# Designing an antibody Fv against the tautomerase PptA

Target, PptA from Gammaproteobacteria: MPHVKIQHFPQVLSQSAKNTLAEEITRVITQALQCDAGVVSIAIEQVSADDWQTQVYRPEIENKKDSLIKVPNY

Starting Fv: VH: EVKLLESGGGLVQPGGSQKLSCAASGFTFSNAFMSWVRQAPGKGLEWIGEIYLSGSKVNYTPSLKDKFIISRDNAKNTLYLQMSKVRSEDTALYYCARLLVPNAFYWGQGTTLTVSS VL: DIVMTQAAFSNPVTLGTSASISCRSSKSLDDSLLLTNLYWYLQKPGQSPQLLIYQVSKRYSGVPDRFSSSGSGTDFTLRISRVEAEDVGVYYCAQRNLYSSTFGGGTKLEIK

Predicted structure:
């Protein structure tokens, strides 16, 4: 039951853009993990720049370096 | 429980057009990537293309691009294949297929298109 | 653009003996995705294709253990021990990548 969480700085995204993003990620996940499209969940949330260090960088990037499959340049 | 039923085959003259349908049931159709695959008499399987969940995009076999149009109507649980300018080599059994765990094709029974002069 | 190549025929086999069917891809399948997306399908006479093997070597539910498959890179082999009359048909290898699926040309298994 794959779950994908996308965290980003505040930005207005249309529902059409979110739908397109979800379909492309679902396709990649179903092929990479050989699962049904119906079991893939994708969440998207905004995180302010002021909160990025404590809510995203430390808990999801710094503390999980061994599980990153793509590292950021920061 | 998953059922795929193709229809719309039959006899068509060269140069003509035809639209095939696939009625789907037993699953949430809008959550499935769908494909068409064909098999000419005595030949192997040829993947035609795959349509995205909403119908927003289709990936085609390059040599068949511009000849076939795959579309879907999620409100009617139906997949379509529109063919134009058909030729004798388009004579084939046309299968509707969905991806099912483990990301492999689950096949309908097919509908036969015959292009005869 | 991954081409899957199979011989069109296997030699006819005697019931109860073993058969092997080879498949070769034009590019290594080990380097594509997290899982190797190599499949085997059987099309029995007059029937739609049915899944036998996925992920190179995993048998689909209900497939007898006399079917096995192995391989890596560009070379893959399906083996059938104790061939039965119901095994007659055409065996297709297939791969999926992000943009397409391709099938081998199929290998016909015949009983002597």
């Amino acid at each position: 039951m794959p779950h994908v969480k996308i965290q980003h700085f505040p930005q207005v995204l249309s529902q059409s853009a979110k739908n397109t993003l979800a379909e492309e990620i679902t396709r990649v996940i179903t092929q990479a993990l050989q699962c049904d499209a119906g079991v893939v969940s994708i969440a998207i949330e905004q995180v302010s720049a002021d909160d990025w260090q404590t809510q995203v960088y430390r808990p999801e990037i710094e503390n999980k370096k061994d599980s990153l499959i793509k590292v950021p340049n920061y | 429980e998953v059922k795929l039923l193709e229809s719309g085959g039959g006899l068509v003259q060269p140069g003509g057009s035809q639209k095939l349908s696939c009625a789907a049931s037993g699953f949430t159709f809008s959550n499935a990537f769908m494909s068409w695959v064909r098999q000419a008499p005595g030949k192997g399987l040829e993947w035609i293309g795959e349509i995205y969940l909403s119908g927003s995009k289709v990936n085609y076999t390059p040599s068949l691009k511009d000849k076939f149009i795959i579309s879907r109507d999620n409100a009617k649980n139906t997949l379509y294949l529109q063919m134009s300018k058909v030729r004798s080599e388009d004579t084939a059994l046309y299968y509707c297929a969905r991806l099912l765990v483990p990301n492999a094709f689950y096949w309908g029974q097919g509908t036969t298109l015959t292009v005869s002069s | 653009d991954i081409v899957m190549t199979q011989a069109a025929f296997s030699n006819p086999v005697t019931l109860g003996t073993s058969a092997s069917i080879s498949c070769r891809s034009s590019k290594s399948l080990d380097d594509s995705l997290l899982l190797t997306n190599l499949y085997w399908y059987l099309q029995k006479p007059g029937q739609s294709p049915q899944l036998l093997i996925y992920q190179v070597s995993k048998r689909y539910s209900g497939v007898p253990d006399r079917f096995s498959s192995s391989g890596s890179g560009t070379d893959f082999t399906l083996r059938i021990s104790r061939v039965e009359a119901e095994d007659v048909g055409v065996y297709y290898c297939a791969q999926r990548n992000l943009y397409s699926s391709t099938f081998g040309g199929g290998t016909k298994l015949e009983i002597k």

The site was a largely helical stretch of PptA from E23 to G38, with Q34, C35 and D36 in a loop. Antibody residues are marked HC (heavy chain) or LC (light chain), and unmarked residues belong to the target. Numbering is sequential along each chain. Every structure and binding effect described here was computed, and none was measured.

At the start, the heavy chain covered E23 to R27 and formed salt bridges from HC K57 to E24 and from HC R98 to D36. The light chain gathered around Q31 to Q34. Each mutant was compared with the baseline, meaning the best design up to that point.

## 1. HC Y52K

The swap HC Y52K was predicted to diminish binding, and the baseline stood. In CDR-H2, the tyrosine had packed against E23, E24 and R27 and hydrogen-bonded to the last two. The mutant could not be placed reliably on the target. Lysine might suit the glutamates, but it lacks a broad ring and could be repelled by R27.

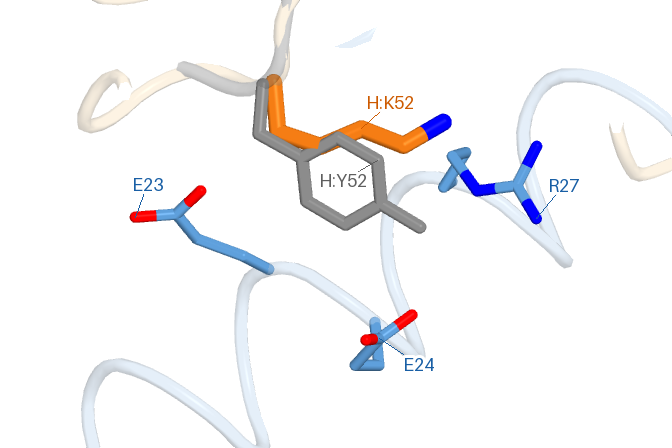
HC Y52K overlaid on the baseline pose by E23, E24 and R27, with the old side chain gray, the new one orange and target residues blue. Each close-up shows one of several predicted models, with close polar atoms joined by dashes; the text follows the consensus of the predictions, so the two can differ.

## 2. HC L53I and LC Y99N

With HC L53I/LC Y99N, computed binding stayed about level, and neither swap was kept. In CDR-H2, HC I53 retained the main-chain hydrogen bond to E23 but lost the leucine's packing there. LC position 99, in CDR-L3, only grazed R27 with either side chain. Elsewhere, the LC R96 backbone gained a bond to Q31, while HC N31 lost contact with G38.

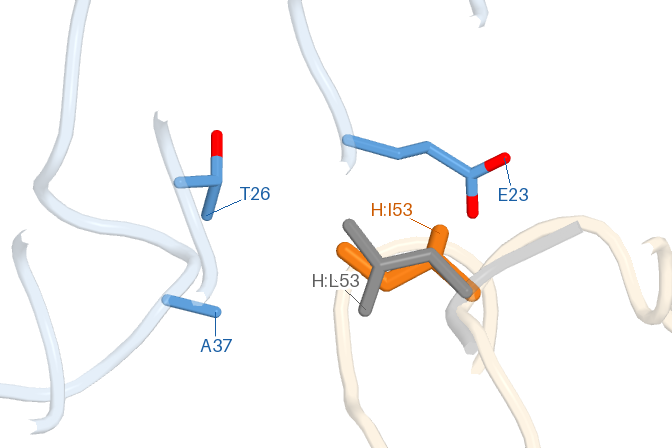
HC L53I with target residues E23, T26 and A37.

## 3. HC F33Y

HC F33Y left predicted binding essentially unchanged and was not adopted. This CDR-H1 ring lay against T26, R27 and A37 in both forms. Tyrosine added hydrogen bonds to the backbone of E23 and R27, while LC L35 lost its packing on target L33. A new hydrogen bond often only replaces one to water, which may explain the tie.

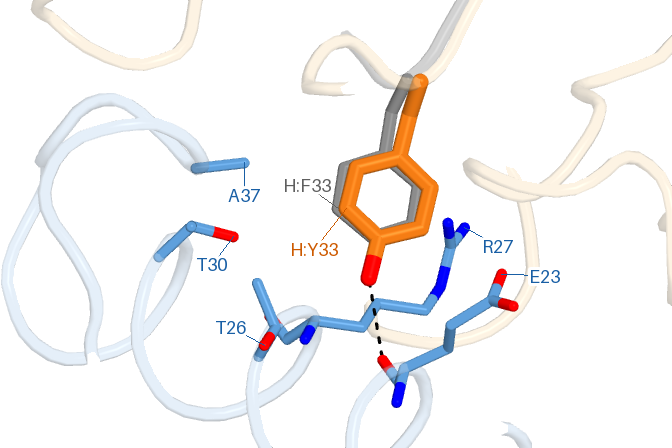
HC F33Y among E23, T26, R27, T30 and A37.

## 4. HC F33Y/P102Q and LC N37F/Q55S

The mutant HC F33Y/P102Q with LC N37F/Q55S was a better predicted binder and became the baseline. HC Y33 again bonded to the target backbone, and the other swaps clustered around Q34. In CDR-H3, HC Q102 made a backbone-to-backbone hydrogen bond with Q34, something proline cannot donate. In CDR-L1, LC F37 gave up the asparagine's hydrogen bonds to Q31 and Q34 and packed against both residues. In CDR-L2, the shorter LC S55 largely withdrew from Q34.

Neighbors supplied new hydrogen bonds: HC N103 and the LC L35 backbone to Q31, and LC Y39 to Q34. Some contacts went too, including the bond from HC Y52 to E24. This comparison could not credit any single swap.

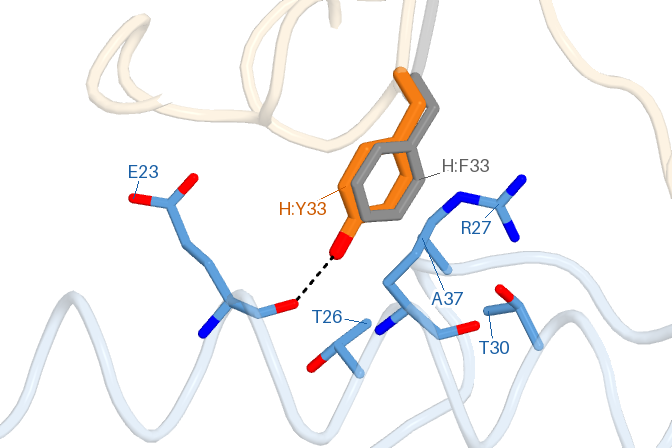
HC F33Y in this mutant, with E23, T26, R27, T30 and A37.

## 5. HC L53P and LC L35E/F37S/R96P

Combining HC L53P with LC L35E/F37S/R96P gave a predicted loss, so the baseline held. No dependable binding pose emerged. HC L53 had engaged E23, while LC L35, LC F37 and LC R96 had all contacted Q31. Prolines restrict the main chain and may have disrupted its hydrogen bonds, while glutamate and serine offer less nonpolar surface than leucine and phenylalanine. Any of these could have contributed.

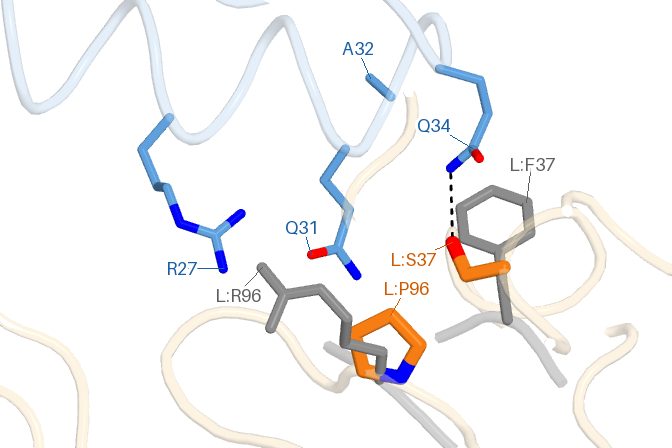
LC R96P and LC F37S near R27, Q31, A32 and Q34.

## 6. HC Y33F

The reversal HC Y33F made no appreciable difference to computed binding, and tyrosine stayed. Phenylalanine lost the bonds to the E23 and R27 backbone but still packed on T26, R27 and A37. As in mutant 3, the ring seemed to matter more than its hydroxyl.

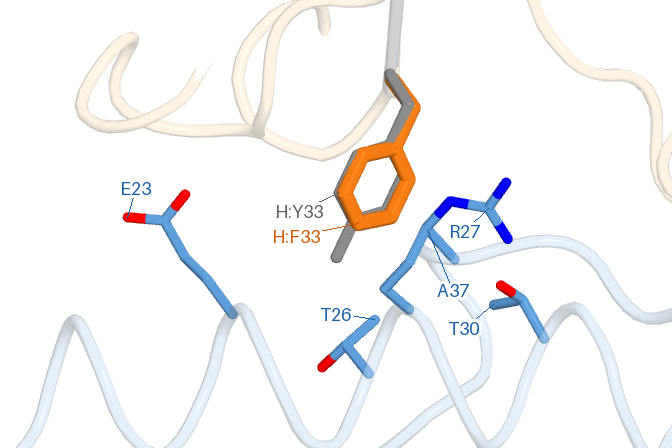
HC Y33F beside E23, T26, R27, T30 and A37.

## 7. HC Y52F/L99I

Computed binding went up with HC Y52F/L99I, and both swaps were carried forward. HC F52 packed on E23, E24 and R27 just as tyrosine had. The hydroxyl no longer bonded to the target in the baseline, so removing it may have avoided burying an unpaired polar group. In CDR-H3, HC L99 had brushed R27 and D36, and isoleucine brushed only D36. HC N103 regained packing on Q34, and the LC L98 backbone bonded to R27. The share of each swap remained unknown.

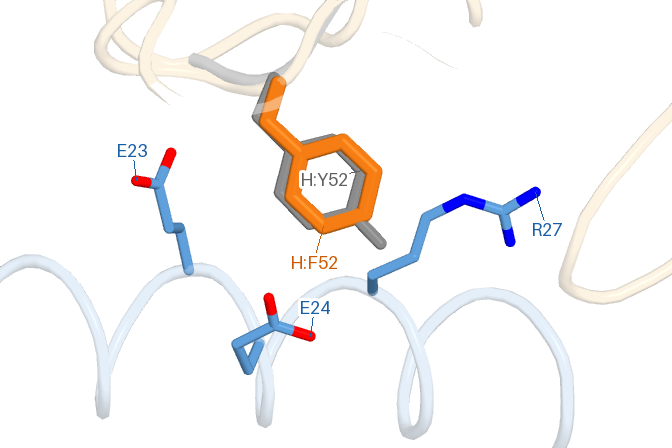
HC Y52F against E23, E24 and R27.

## 8. HC F52Y and LC S55Q/R96Q/N97T

HC F52Y with LC S55Q/R96Q/N97T was a far poorer predicted binder and was set aside. Several changes looked attractive: HC Y52 bonded to E24, LC Q55 bonded to Q34, and LC Q96 removed a positive charge near R27. However, the backbones of LC T97 and LC L98 both lost their hydrogen bonds to R27. That CDR-L3 grip may have been worth more than the additions, though the simultaneous swaps obscured the cause.

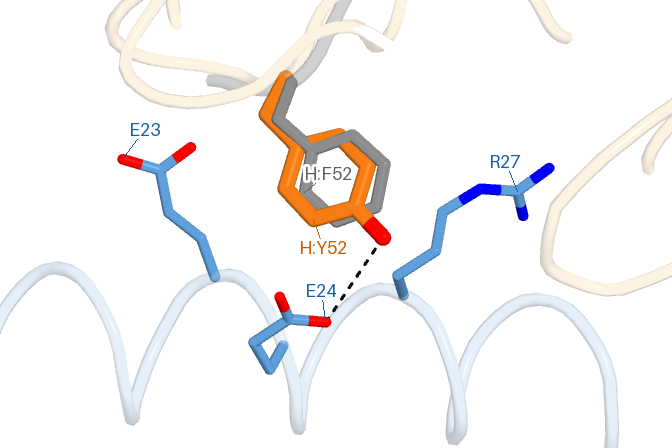
HC F52Y alongside E23, E24 and R27.

## 9. LC S55Q

On its own, LC S55Q made computed binding go down, and serine was retained. Glutamine packed against Q34, which serine had scarcely reached. Across the interface, HC Y33 lost its packing on T26 and A37, and HC F52 on E24, although other heavy-chain contacts formed. The longer side chain may have shifted how the Fv sat.

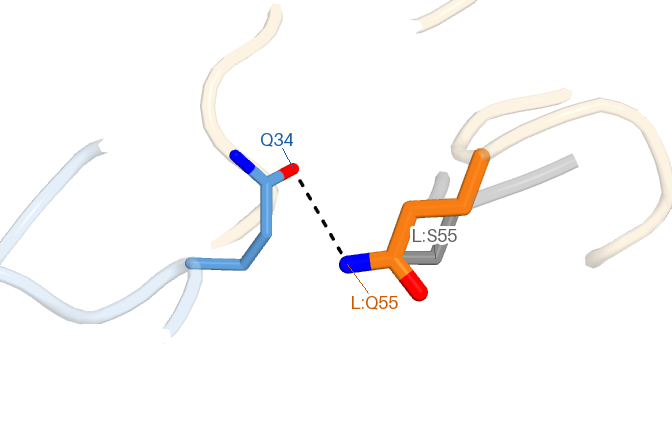
LC S55Q next to target Q34.

## 10. HC A104S

HC A104S brought a predicted gain and joined the baseline. Neither alanine nor serine at this CDR-H3 position made a lasting contact with the target, so the contacts did not explain the result. An effect on the loop's own shape was possible.

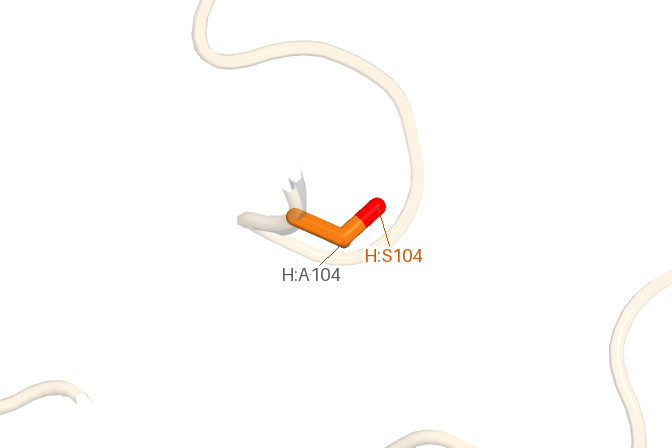
HC A104S, with no target residue near enough to draw.

## 11. LC S55Q

In the updated baseline, LC S55Q was again predicted to diminish binding and was dropped. Glutamine packed on Q34 as before, and this time LC F37 lost its packing on Q31. In both single-swap mutants, extra contact with Q34 came with losses elsewhere, suggesting that a small residue fitted better.

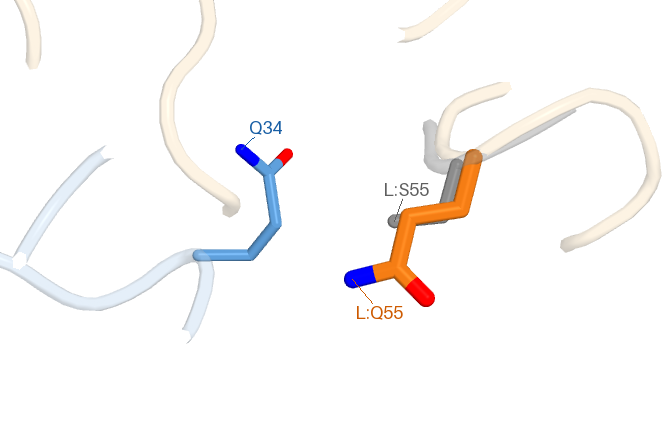
LC S55Q in the updated background, with Q34.

## 12. LC R96E

The charge reversal LC R96E produced a predicted loss, leaving arginine in place. This CDR-L3 arginine sat close to the like charge of R27, so glutamate might seem the natural partner. Yet it formed no salt bridge and simply kept the main-chain bond to Q31. HC N103 lost its contacts with Q31 and Q34, which new Q34 contacts from HC V101 and LC S55 apparently did not offset.

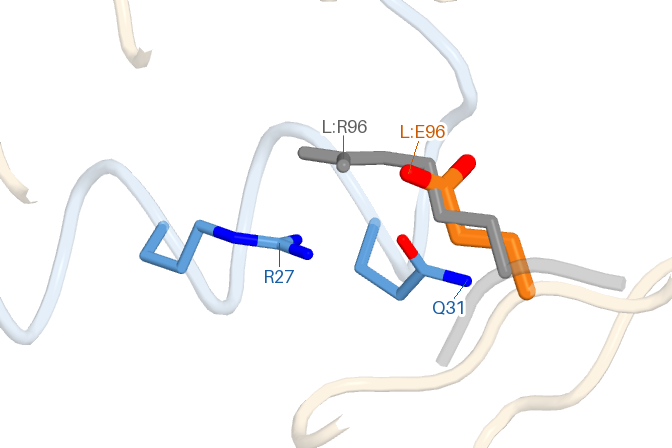
LC R96E near R27 and Q31.

## 13. LC N97Y

Computed binding went down sharply with LC N97Y, which was discarded. The backbone bond to R27 disappeared, and the tyrosine only skimmed Q31. HC Y33 lost packing on T26 and A37, and HC F52 on R27, while CDR-H3 picked up contacts. Threonine had lost the same backbone bond in mutant 8. Asparagine tolerates unusual backbone angles and may have supported the loop shape needed to reach R27.

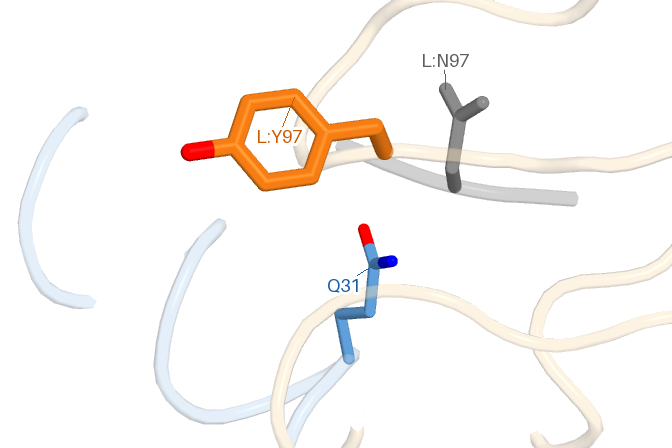
LC N97Y with target Q31.

## 14. HC Y33N and LC L98V

The pair HC Y33N/LC L98V caused a large predicted loss, and the baseline was unchanged. The mutant had no trustworthy pose. HC Y33 had covered T26, R27 and A37, while LC L98 had packed against V28 and Q31. Shrinking both side chains probably removed important packing, but their effects could not be separated.

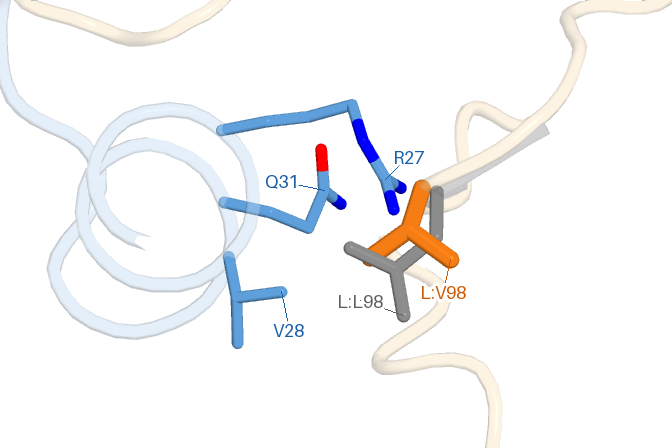
LC L98V by R27, V28 and Q31.

## 15. HC Y33F

Retested here, HC Y33F was about as good a predicted binder as the baseline, which kept its tyrosine. The hydroxyl's bonds to E23 and R27 vanished, and the packing on T26, R27 and A37 persisted. Once more, either ring served.

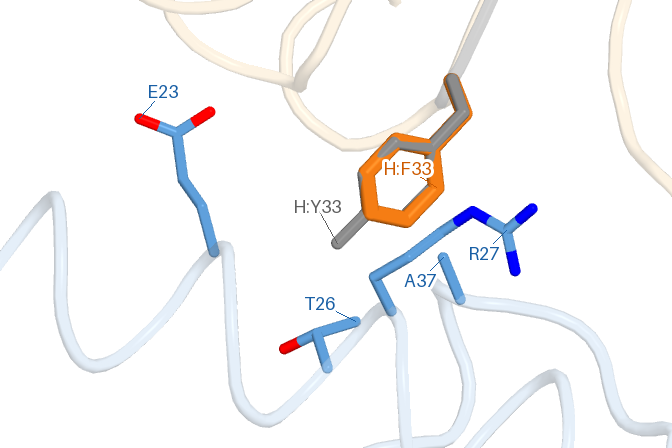
HC Y33F with E23, T26, R27 and A37.

## 16. HC S56V

HC S56V was predicted to boost binding and became the baseline. In CDR-H2, serine had hydrogen-bonded to E23, whereas valine made no persistent target contact. HC F52 also lost its packing on E24, so the contacts offered no explanation for the gain. E23 remained bonded to HC L53 and HC S54, perhaps making the serine dispensable.

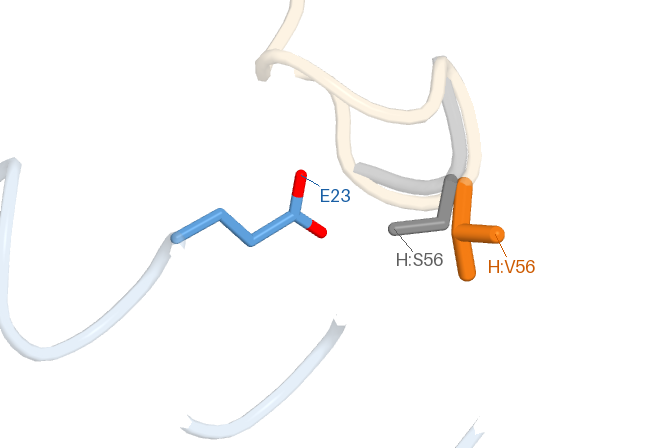
HC S56V near target E23.

## What PptA wants from a binder

Mutant 16 was the best design overall, a far better predicted binder than the start, with a confidently modelled interface. It carried HC F33Y/Y52F/S56V/L99I/P102Q/A104S and LC N37F/Q55S.

Final Fv: VH: EVKLLESGGGLVQPGGSQKLSCAASGFTFSNAYMSWVRQAPGKGLEWIGEIFLSGVKVNYTPSLKDKFIISRDNAKNTLYLQMSKVRSEDTALYYCARILVQNSFYWGQGTTLTVSS VL: DIVMTQAAFSNPVTLGTSASISCRSSKSLDDSLLLTFLYWYLQKPGQSPQLLIYSVSKRYSGVPDRFSSSGSGTDFTLRISRVEAEDVGVYYCAQRNLYSSTFGGGTKLEIK

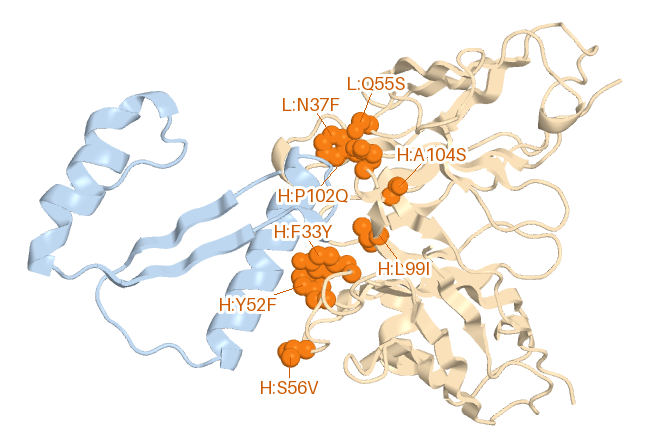
The final complex, with the target pale blue, the binder pale orange and side chains that differ from the start as orange spheres.

The predictions favored aromatic rings around R27: tyrosine or phenylalanine at HC 33, and a ring at HC 52, where phenylalanine arrived in an improving pair. HC L53 and HC S54 held E23. Salt bridges joined HC E50 to R27, HC K57 to E24 and HC R98 to D36, although none of these binder residues was varied.

Around Q31 and Q34, the favored design combined packing from LC L35 and LC F37 with hydrogen bonds from HC N103 and LC Y39. CDR-L3 did best with LC R96, LC N97 and LC L98 intact, its backbone bonding to R27 and Q31 and its leucine resting on V28. Serine was preferred at LC 55 and HC 104, and valine at HC 56, the last two without direct contact.

The predictions argued against lysine at HC 52, glutamine at LC 55, glutamate at LC 96 and tyrosine at LC 97. Combinations that put prolines into contact loops or shrank the main packing residues also fared poorly. On this surface, an added hydrogen bond or an apparently better charge match was no guarantee of a predicted gain.